A tryptophan, the only one in the target, lay on a strand at the site examined here, among aliphatic side chains and polar loops. The target was the chloroplastic translation initiation factor IF-1 of flowering plants (Mesangiospermae), and the binder was a nanobody. All structures and outcomes were computed, and no measurement of affinity supports them.

Target sequence: MKEQKWVHEGLITESLPNGMFRVRLDNEDLILGYISGRIRRSFIRILPGDRVKIEVSRYDSTRGRIIYRLRNKDSND

Starting nanobody: EVQLVESGGGLVQPGGSLRLSCTASGMDVSGYRLGWYRQAPGNQRELAATISTGGSTNYADSVKGRFTISRDKNTVYLQMNSLKPEDTAVYYCHLAKVGRGATIEQYWGQGTQVTVSS

The predicted pose of the binder on its target:
């Protein structure tokens, strides 16, 4: 397909209304993220502090689709 | 009133250089990600380069190594070197900020034509 997508890693900094999240990418951009259907169907909860992979279209860099929750290494495991 | 004024476009030979600028008026652009999109005839508008509030840059693969985005106060620049006919497009500056809630505050310039032709 003609659409090019950039996959970035980032940190979920805030849960927002309507199933959206504020995501700080590792390149320091702030974007709005929404979970993919694959993530939703897998019953994966996305919370502030989680690191994610997010697809950003080169046609709209302000939004991205969260496609994967990265392994969490915080102290609460 | 918010206005974005682009300049620096024009006709240039392959291998040449142009420097685009876009100045915002009527607003404080701190906190906004700045960028340049481009639209060639018959194509969808696409991102060429962005620069975050913290100065981090991203580039489309097709321009990486040839274009440099920078920002200074209310102005964003795009230095375009080693221009190719494929870079011919209308270039639009774009400002975006994640606002309250799940909102995006964004503004678009009117576009400036860049034509690369011998």
């Amino acid at each position: 397909m003609k659409e090019q997508k950039w996959v970035h890693e980032g940190l979920i900094t805030e849960s927002l209304p309507n199933g959206m999240f504020r995501v700080r990418l590792d390149n320091e951009d702030l974007i709005l993220g929404y979970i993919s259907g694959r993530i939703r169907r897998s019953f994966i909860r996305i919370l502030p502090g989680d690191r994610v992979k997010i697809e950003v279209s080169r046609y709209d860099s302000t939004r991205g689709r969260i496609i994967y929750r990265l392994r969490n290494k915080d102290s609460n495991d | 009133e918010v206005q974005l004024v682009e300049s620096g476009g024009g006709l240039v030979q392959p291998g040449g250089s142009l420097r685009l600028s876009c100045t915002a008026s009527g607003m404080d652009v701190s906190g906004y990600r700045l960028g340049w999109y481009r639209q060639a005839p018959g194509n969808q508008r696409e991102l060429a380069a962005t620069i975050s509030t913290g100065g981090s840059t991203n580039y489309a693969d097709s321009v990486k190594g040839r274009f440099t985005i920078s920002r200074d106060k209310n102005t964003v620049y795009l230095q375009m070197n080693s221009l190719k006919p494929e870079d011919t497009a209308v270039y639009y500056c774009h400002l975006a900020k994640v606002g309250r809630g799940a909102t995006i505050e964004q503004y678009w310039g009117q576009g400036t034509q860049v034509t690369v032709s011998s």

Residues were numbered sequentially along each chain, without an antibody numbering scheme. Substitutions were made in the nanobody, and each design was compared with its parent, the best design up to that point.

The first design, p.Arg33Trp, replaced a CDR1 arginine that lay against target Asp29 and hydrogen-bonded to Ser61 and the Leu30 backbone. It was predicted to weaken binding. No reliable complex emerged, perhaps because a broad, rigid indole could not fit where a flexible chain had lain.

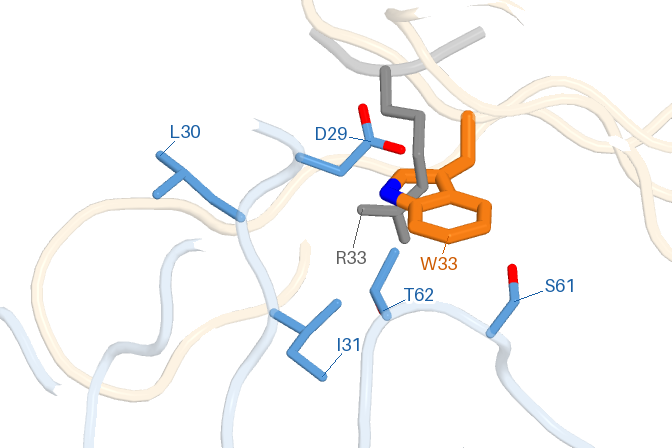
The p.Arg33Trp site near target Asp29, Leu30 and Ser61, with the old side chain gray, the new one orange and target residues blue. These views use one predicted model apiece and draw its polar contacts as dashes; a bond that most other predictions lack is treated as absent in the text.

In p.Ser56Gly/p.Gly99Leu, the CDR2 serine had rested on target Asn27, while the CDR3 glycine had grazed Arg22. Predicted affinity was lower. The binder could not be placed with confidence, and neither substitution could be blamed individually.

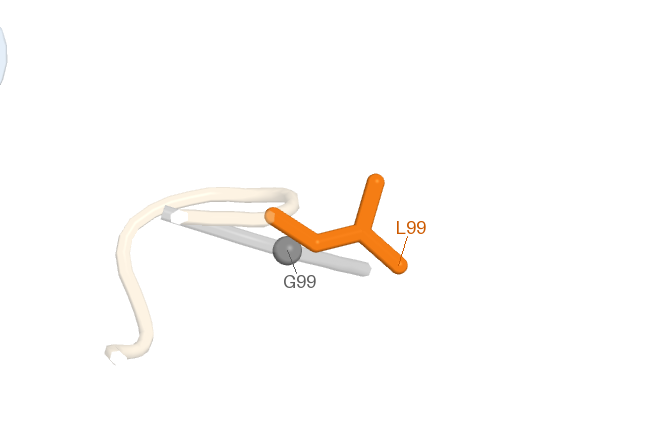
The p.Gly99Leu site, with no target residue near enough to be drawn.

The design p.Ser52Glu/p.Ile104Asn altered a CDR2 serine at the margin of target Asn27 and Asp29, and a CDR3 isoleucine packed against Leu32, Thr62 and Arg63. It was expected to be a weaker binder. Its pose was uncertain; either a carboxylate near Asp29 or the loss of hydrophobic packing might have been responsible.

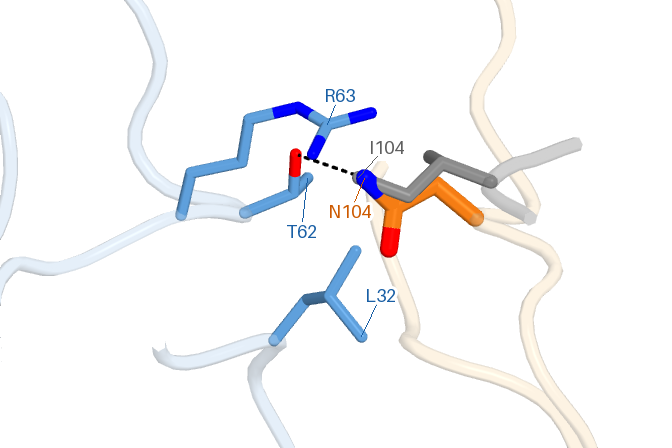
The p.Ile104Asn site beside target Leu32, Thr62 and Arg63.

With p.Arg33Ile, the arginine contacting target Asp29, Leu30 and Ser61 gave way to a branched aliphatic residue. This was predicted to strengthen binding, and the design became the parent. Ile33 packed on Asp29 and Ser61 without the former hydrogen bonds, suggesting that a compact fit mattered more here than charge.

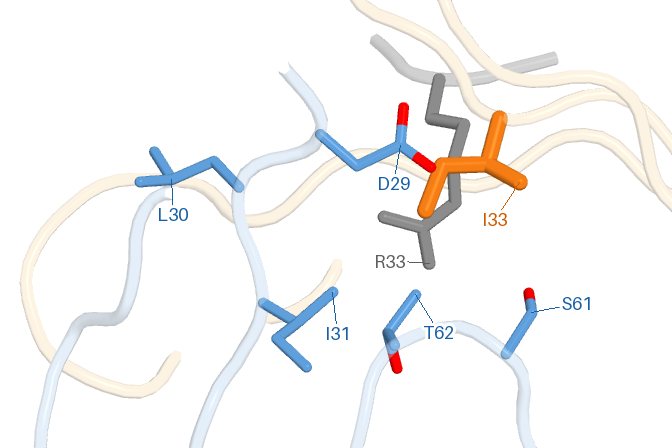
The p.Arg33Ile site beside target Asp29, Leu30 and Ser61.

The CDR3 alanine replaced in p.Ala102Pro had made only glancing contact with target Leu16 and Leu32. The substitution was predicted to be harmful. Proline kept the same marginal contacts, which left the result unexplained, although its ring may have constrained the loop unfavorably.

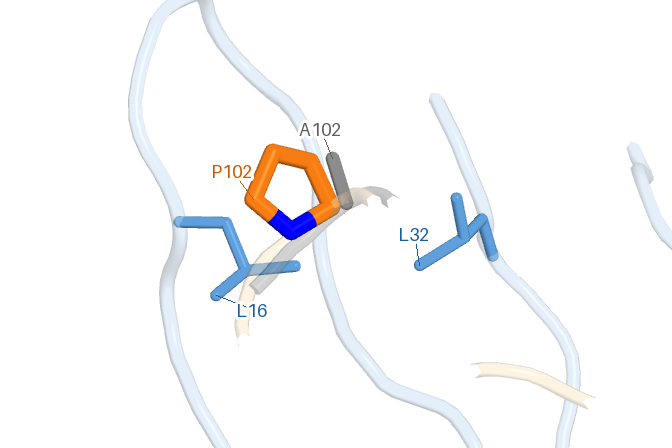
The p.Ala102Pro site near target Leu16 and Leu32.

Proline entered CDR2 in p.Gly54Pro, at a glycine that brushed target Asn27 and Glu28. Predicted affinity was essentially unchanged, and the parent was kept. New packing on Glu28 may have been offset by the loss of two links, the salt bridge from binder Glu46 to target Arg58 and the hydrogen bond from binder Ser52 to the Asn27 backbone.

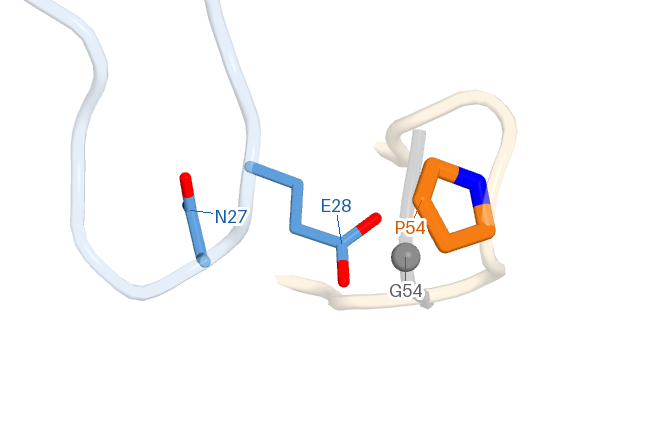
The p.Gly54Pro site beside target Asn27 and Glu28.

In p.Asn58Glu/p.Val98Leu, the CDR2 asparagine had hydrogen-bonded to target His8, and the CDR3 valine had packed on Leu30, Ile31 and Leu32. The design was expected to be a much stronger binder, and both substitutions were carried forward. Glu58 lay against target Trp6 and His8, while Leu98 retained the valine's contacts and reached Arg22. Hydrogen bonds also formed from binder Thr53, Gly54 and Tyr59 to target Asp29, Asn27 and Gln4, respectively. The longer side chains may have seated the whole binder better, but their contributions could not be separated.

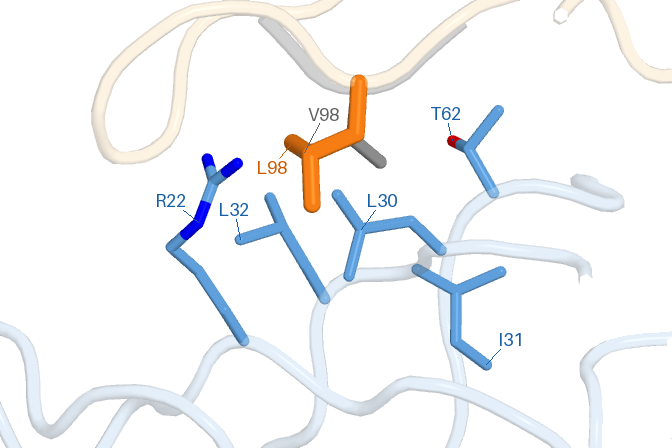
The p.Val98Leu site among target Arg22, Leu30, Ile31 and Leu32.

Binder Ser52, changed in p.Ser52Val, now packed on target Asn27 and hydrogen-bonded to its backbone. Predicted affinity fell sharply. No dependable pose was found, plausibly because valine lacked the hydroxyl and added a branch in a confined polar space.

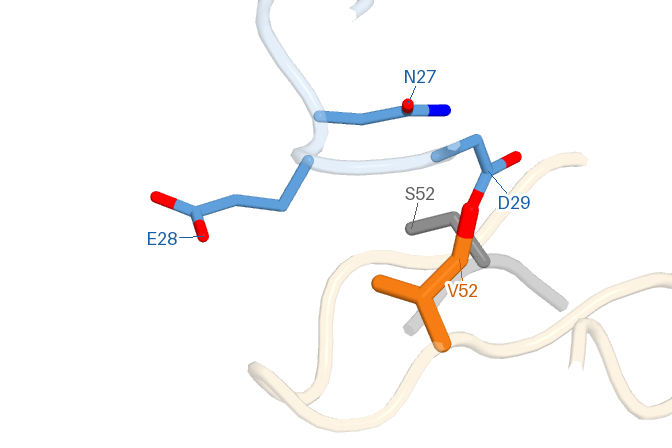
The p.Ser52Val site beside target Asn27, Glu28 and Asp29.

The substitution p.Gly99Leu was then made alone, at a CDR3 glycine whose backbone by now hydrogen-bonded to target Arg22. It was predicted to be helpful and joined the parent. Leu99 kept that bond and added no contact, so any benefit may have come from reduced loop flexibility. The earlier predicted loss with this substitution could have reflected either p.Ser56Gly or the different parent.

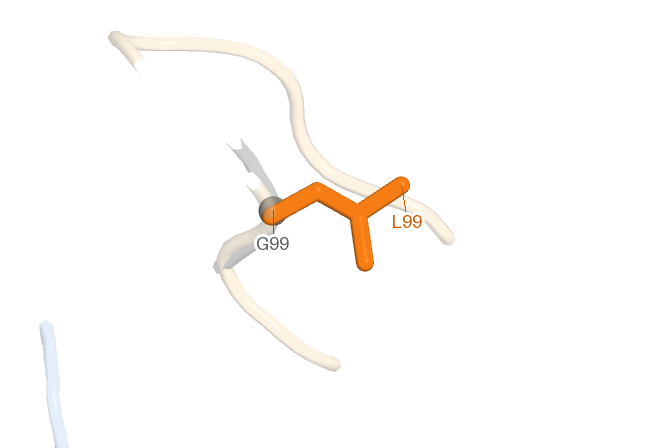
The p.Gly99Leu site, where no target residue lies within drawing range.

The pair p.Leu98Ser/p.Gly101Phe changed the CDR3 leucine covering target Arg22 and Leu30 to Leu32, along with a glycine whose backbone bonded to Arg22. It was predicted to weaken binding greatly. Ser98 hydrogen-bonded to Arg22 but packed only on Leu30, and Phe101 lacked the backbone bond. Either loss could have been costly.

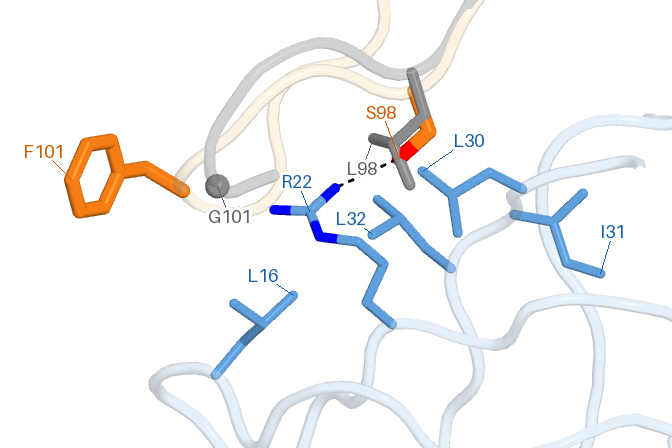
The p.Leu98Ser/p.Gly101Phe sites near target Leu16, Arg22 and Leu30 to Leu32.

In p.Ile104Leu, the CDR3 isoleucine resting on target Leu32 and Thr62 was exchanged for its isomer. The change was predicted to be harmless but brought no gain. Leu104 touched only Thr62, and binder Thr50 lost its packing on target Trp6, so neither missing contact appeared essential.

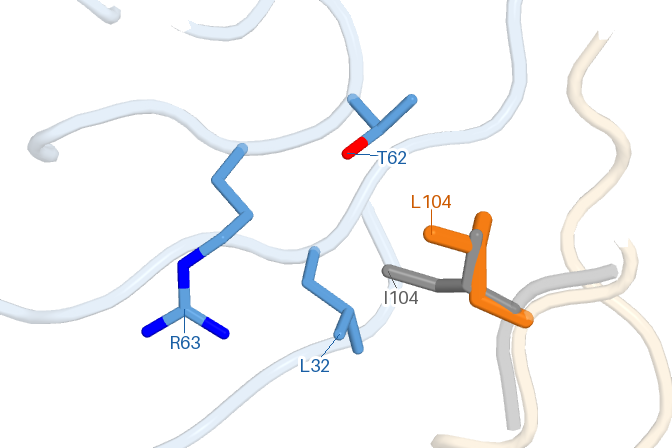
The p.Ile104Leu site beside target Leu32, Thr62 and Arg63.

The same isoleucine, still against target Leu32 and Thr62, became aromatic in p.Ile104Phe. Predicted affinity remained about level, and isoleucine was retained. The ring also reached Arg63, while target Trp6 traded packing with binder Thr50 for a hydrogen bond with Glu58. This position seemed to accept hydrophobic side chains of several shapes.

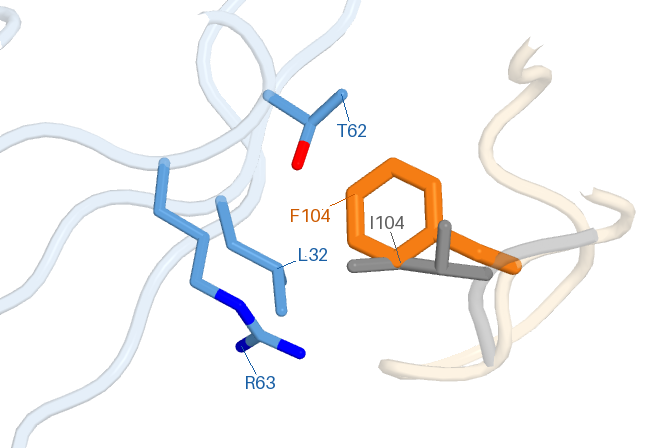
The p.Ile104Phe site beside target Leu32, Thr62 and Arg63.

The design p.Leu98Met/p.Arg100His replaced the leucine on target Arg22 and Leu30 to Leu32, and a CDR3 arginine that scarcely met Arg22. It was expected to be a far weaker binder. Both new residues reproduced the old contacts, although binder Asp61 lost a hydrogen bond to target Gln4. Methionine's flexibility or an effect of histidine on the loop might have contributed, but the contacts offered little explanation.

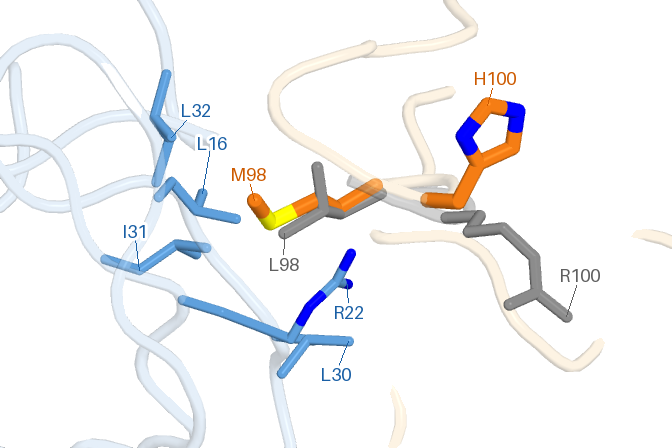
The p.Leu98Met/p.Arg100His sites near target Arg22 and Leu30 to Leu32.

In p.Tyr59Val/p.Ala96Gln, the CDR2 tyrosine had bonded through its backbone to target Gln4, and the CDR3 alanine had lightly touched Thr62. Predicted affinity hardly moved, and the parent stood. Gln96 hydrogen-bonded to target Ser61 and packed on Ser61 and Thr62. However, Val59 only skimmed Gln4 and Trp6, and binder Thr50 and Ser52 lost their contacts with Trp6 and Asn27, so gains and losses may have cancelled.

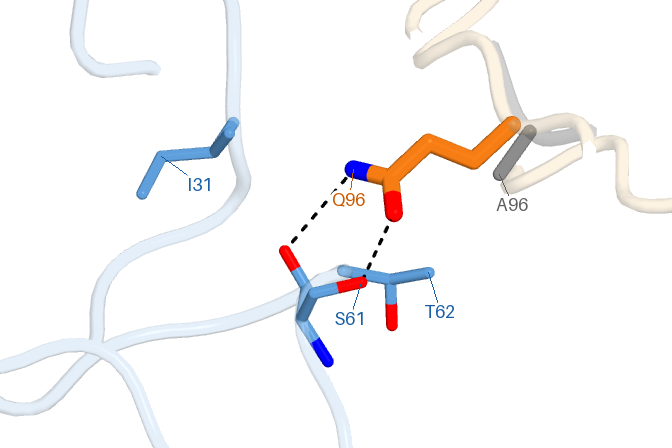
The p.Ala96Gln site near target Ile31, Ser61 and Thr62.

The histidine at the base of CDR3, replaced in p.His94Thr, had been in faint contact with target Ser61. The substitution was predicted to be harmful. Threonine made no lasting contact, and although binder Glu58 gained a bond to target Trp6, Glu46 and Thr50 no longer packed on target Tyr59 and Trp6. The histidine may therefore have supported the interface indirectly.

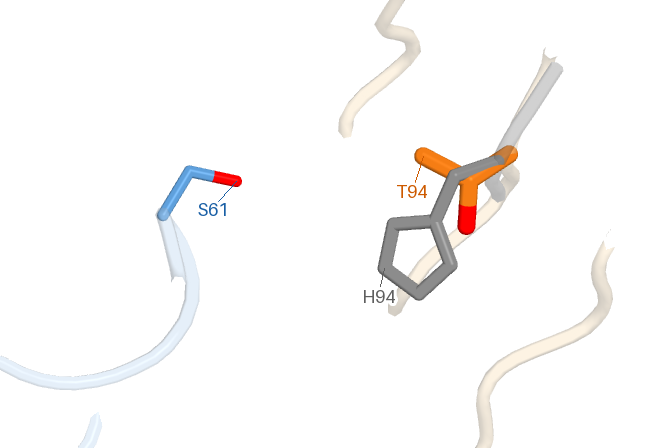
The p.His94Thr site near target Ser61.

With p.Ile33Pro, the CDR1 isoleucine packed on target Asp29 became a cyclic residue. Predicted affinity was lower. Proline still met Asp29, and binder Gln106 gained packing on target Thr62, while Trp6 again exchanged Thr50 for a bond to Glu58. These shifts gave no clear cause, but proline may have distorted the CDR1 backbone.

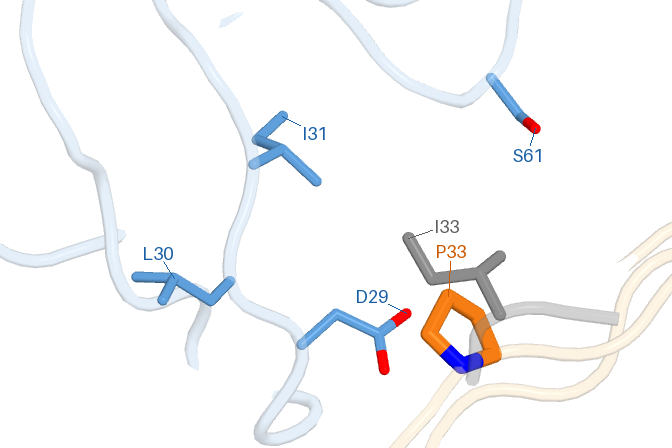
The p.Ile33Pro site near target Asp29, Leu30 and Ser61.

In p.Leu98Asn/p.Gly101Asp, polar residues replaced the leucine spanning target Arg22 and Leu30 to Leu32 and the glycine bonded to Arg22. This was predicted to weaken binding severely. No credible binding mode remained. An amide probably suited the aliphatic surface poorly, and the loop may have needed glycine's freedom, but the two effects were confounded.

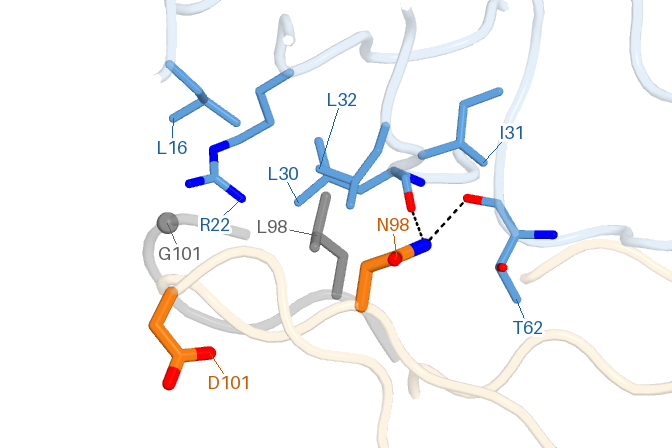
The p.Leu98Asn/p.Gly101Asp sites near target Arg22 and Leu30 to Leu32.

The best design overall was p.Arg33Ile/p.Asn58Glu/p.Val98Leu/p.Gly99Leu. Its interface was modelled with confidence, and its predicted affinity was far higher than that of the starting nanobody.

Its sequence: EVQLVESGGGLVQPGGSLRLSCTASGMDVSGYILGWYRQAPGNQRELAATISTGGSTEYADSVKGRFTISRDKNTVYLQMNSLKPEDTAVYYCHLAKLLRGATIEQYWGQGTQVTVSS

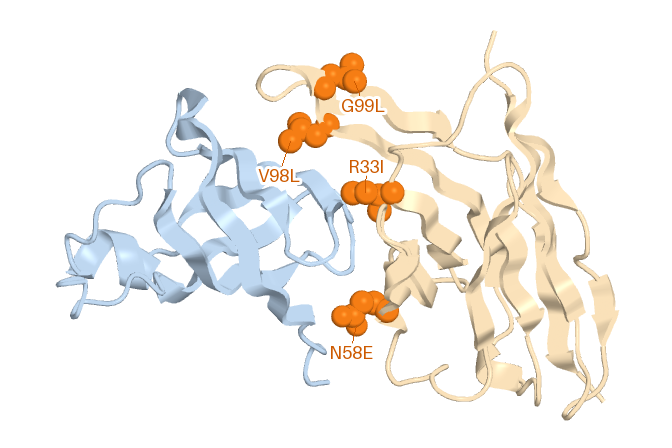
The whole final complex, with the target pale blue, the binder pale orange and side chains that differ from the start as orange spheres.

Taken together, the predictions favored a binder that combined aliphatic packing with small polar anchors. In CDR3, they favored Leu98 over target Arg22 and Leu30 to Leu32, with Leu99 and Gly101 offering backbone hydrogen bonds to Arg22, while position 104 accepted isoleucine, leucine or phenylalanine beside Thr62. Elsewhere they favored the compact Ile33 against target Asp29, the Ser52 hydroxyl at Asn27, and Glu58 against Trp6 and His8, although the glutamate was only introduced together with Leu98. The framework also carried part of the modelled interface, with binder Tyr37, Gln44, Glu46 and Leu47 holding the target loop from Arg58 to Ser61, and binder Asp61 meeting target Gln4.

The predictions disfavored tryptophan or proline at binder position 33, valine at 52, threonine at 94 and proline at 102. Every design that replaced Leu98 was also expected to bind far more weakly, though each carried a second substitution at Arg100 or Gly101, so the predictions favored keeping that stretch of CDR3 intact.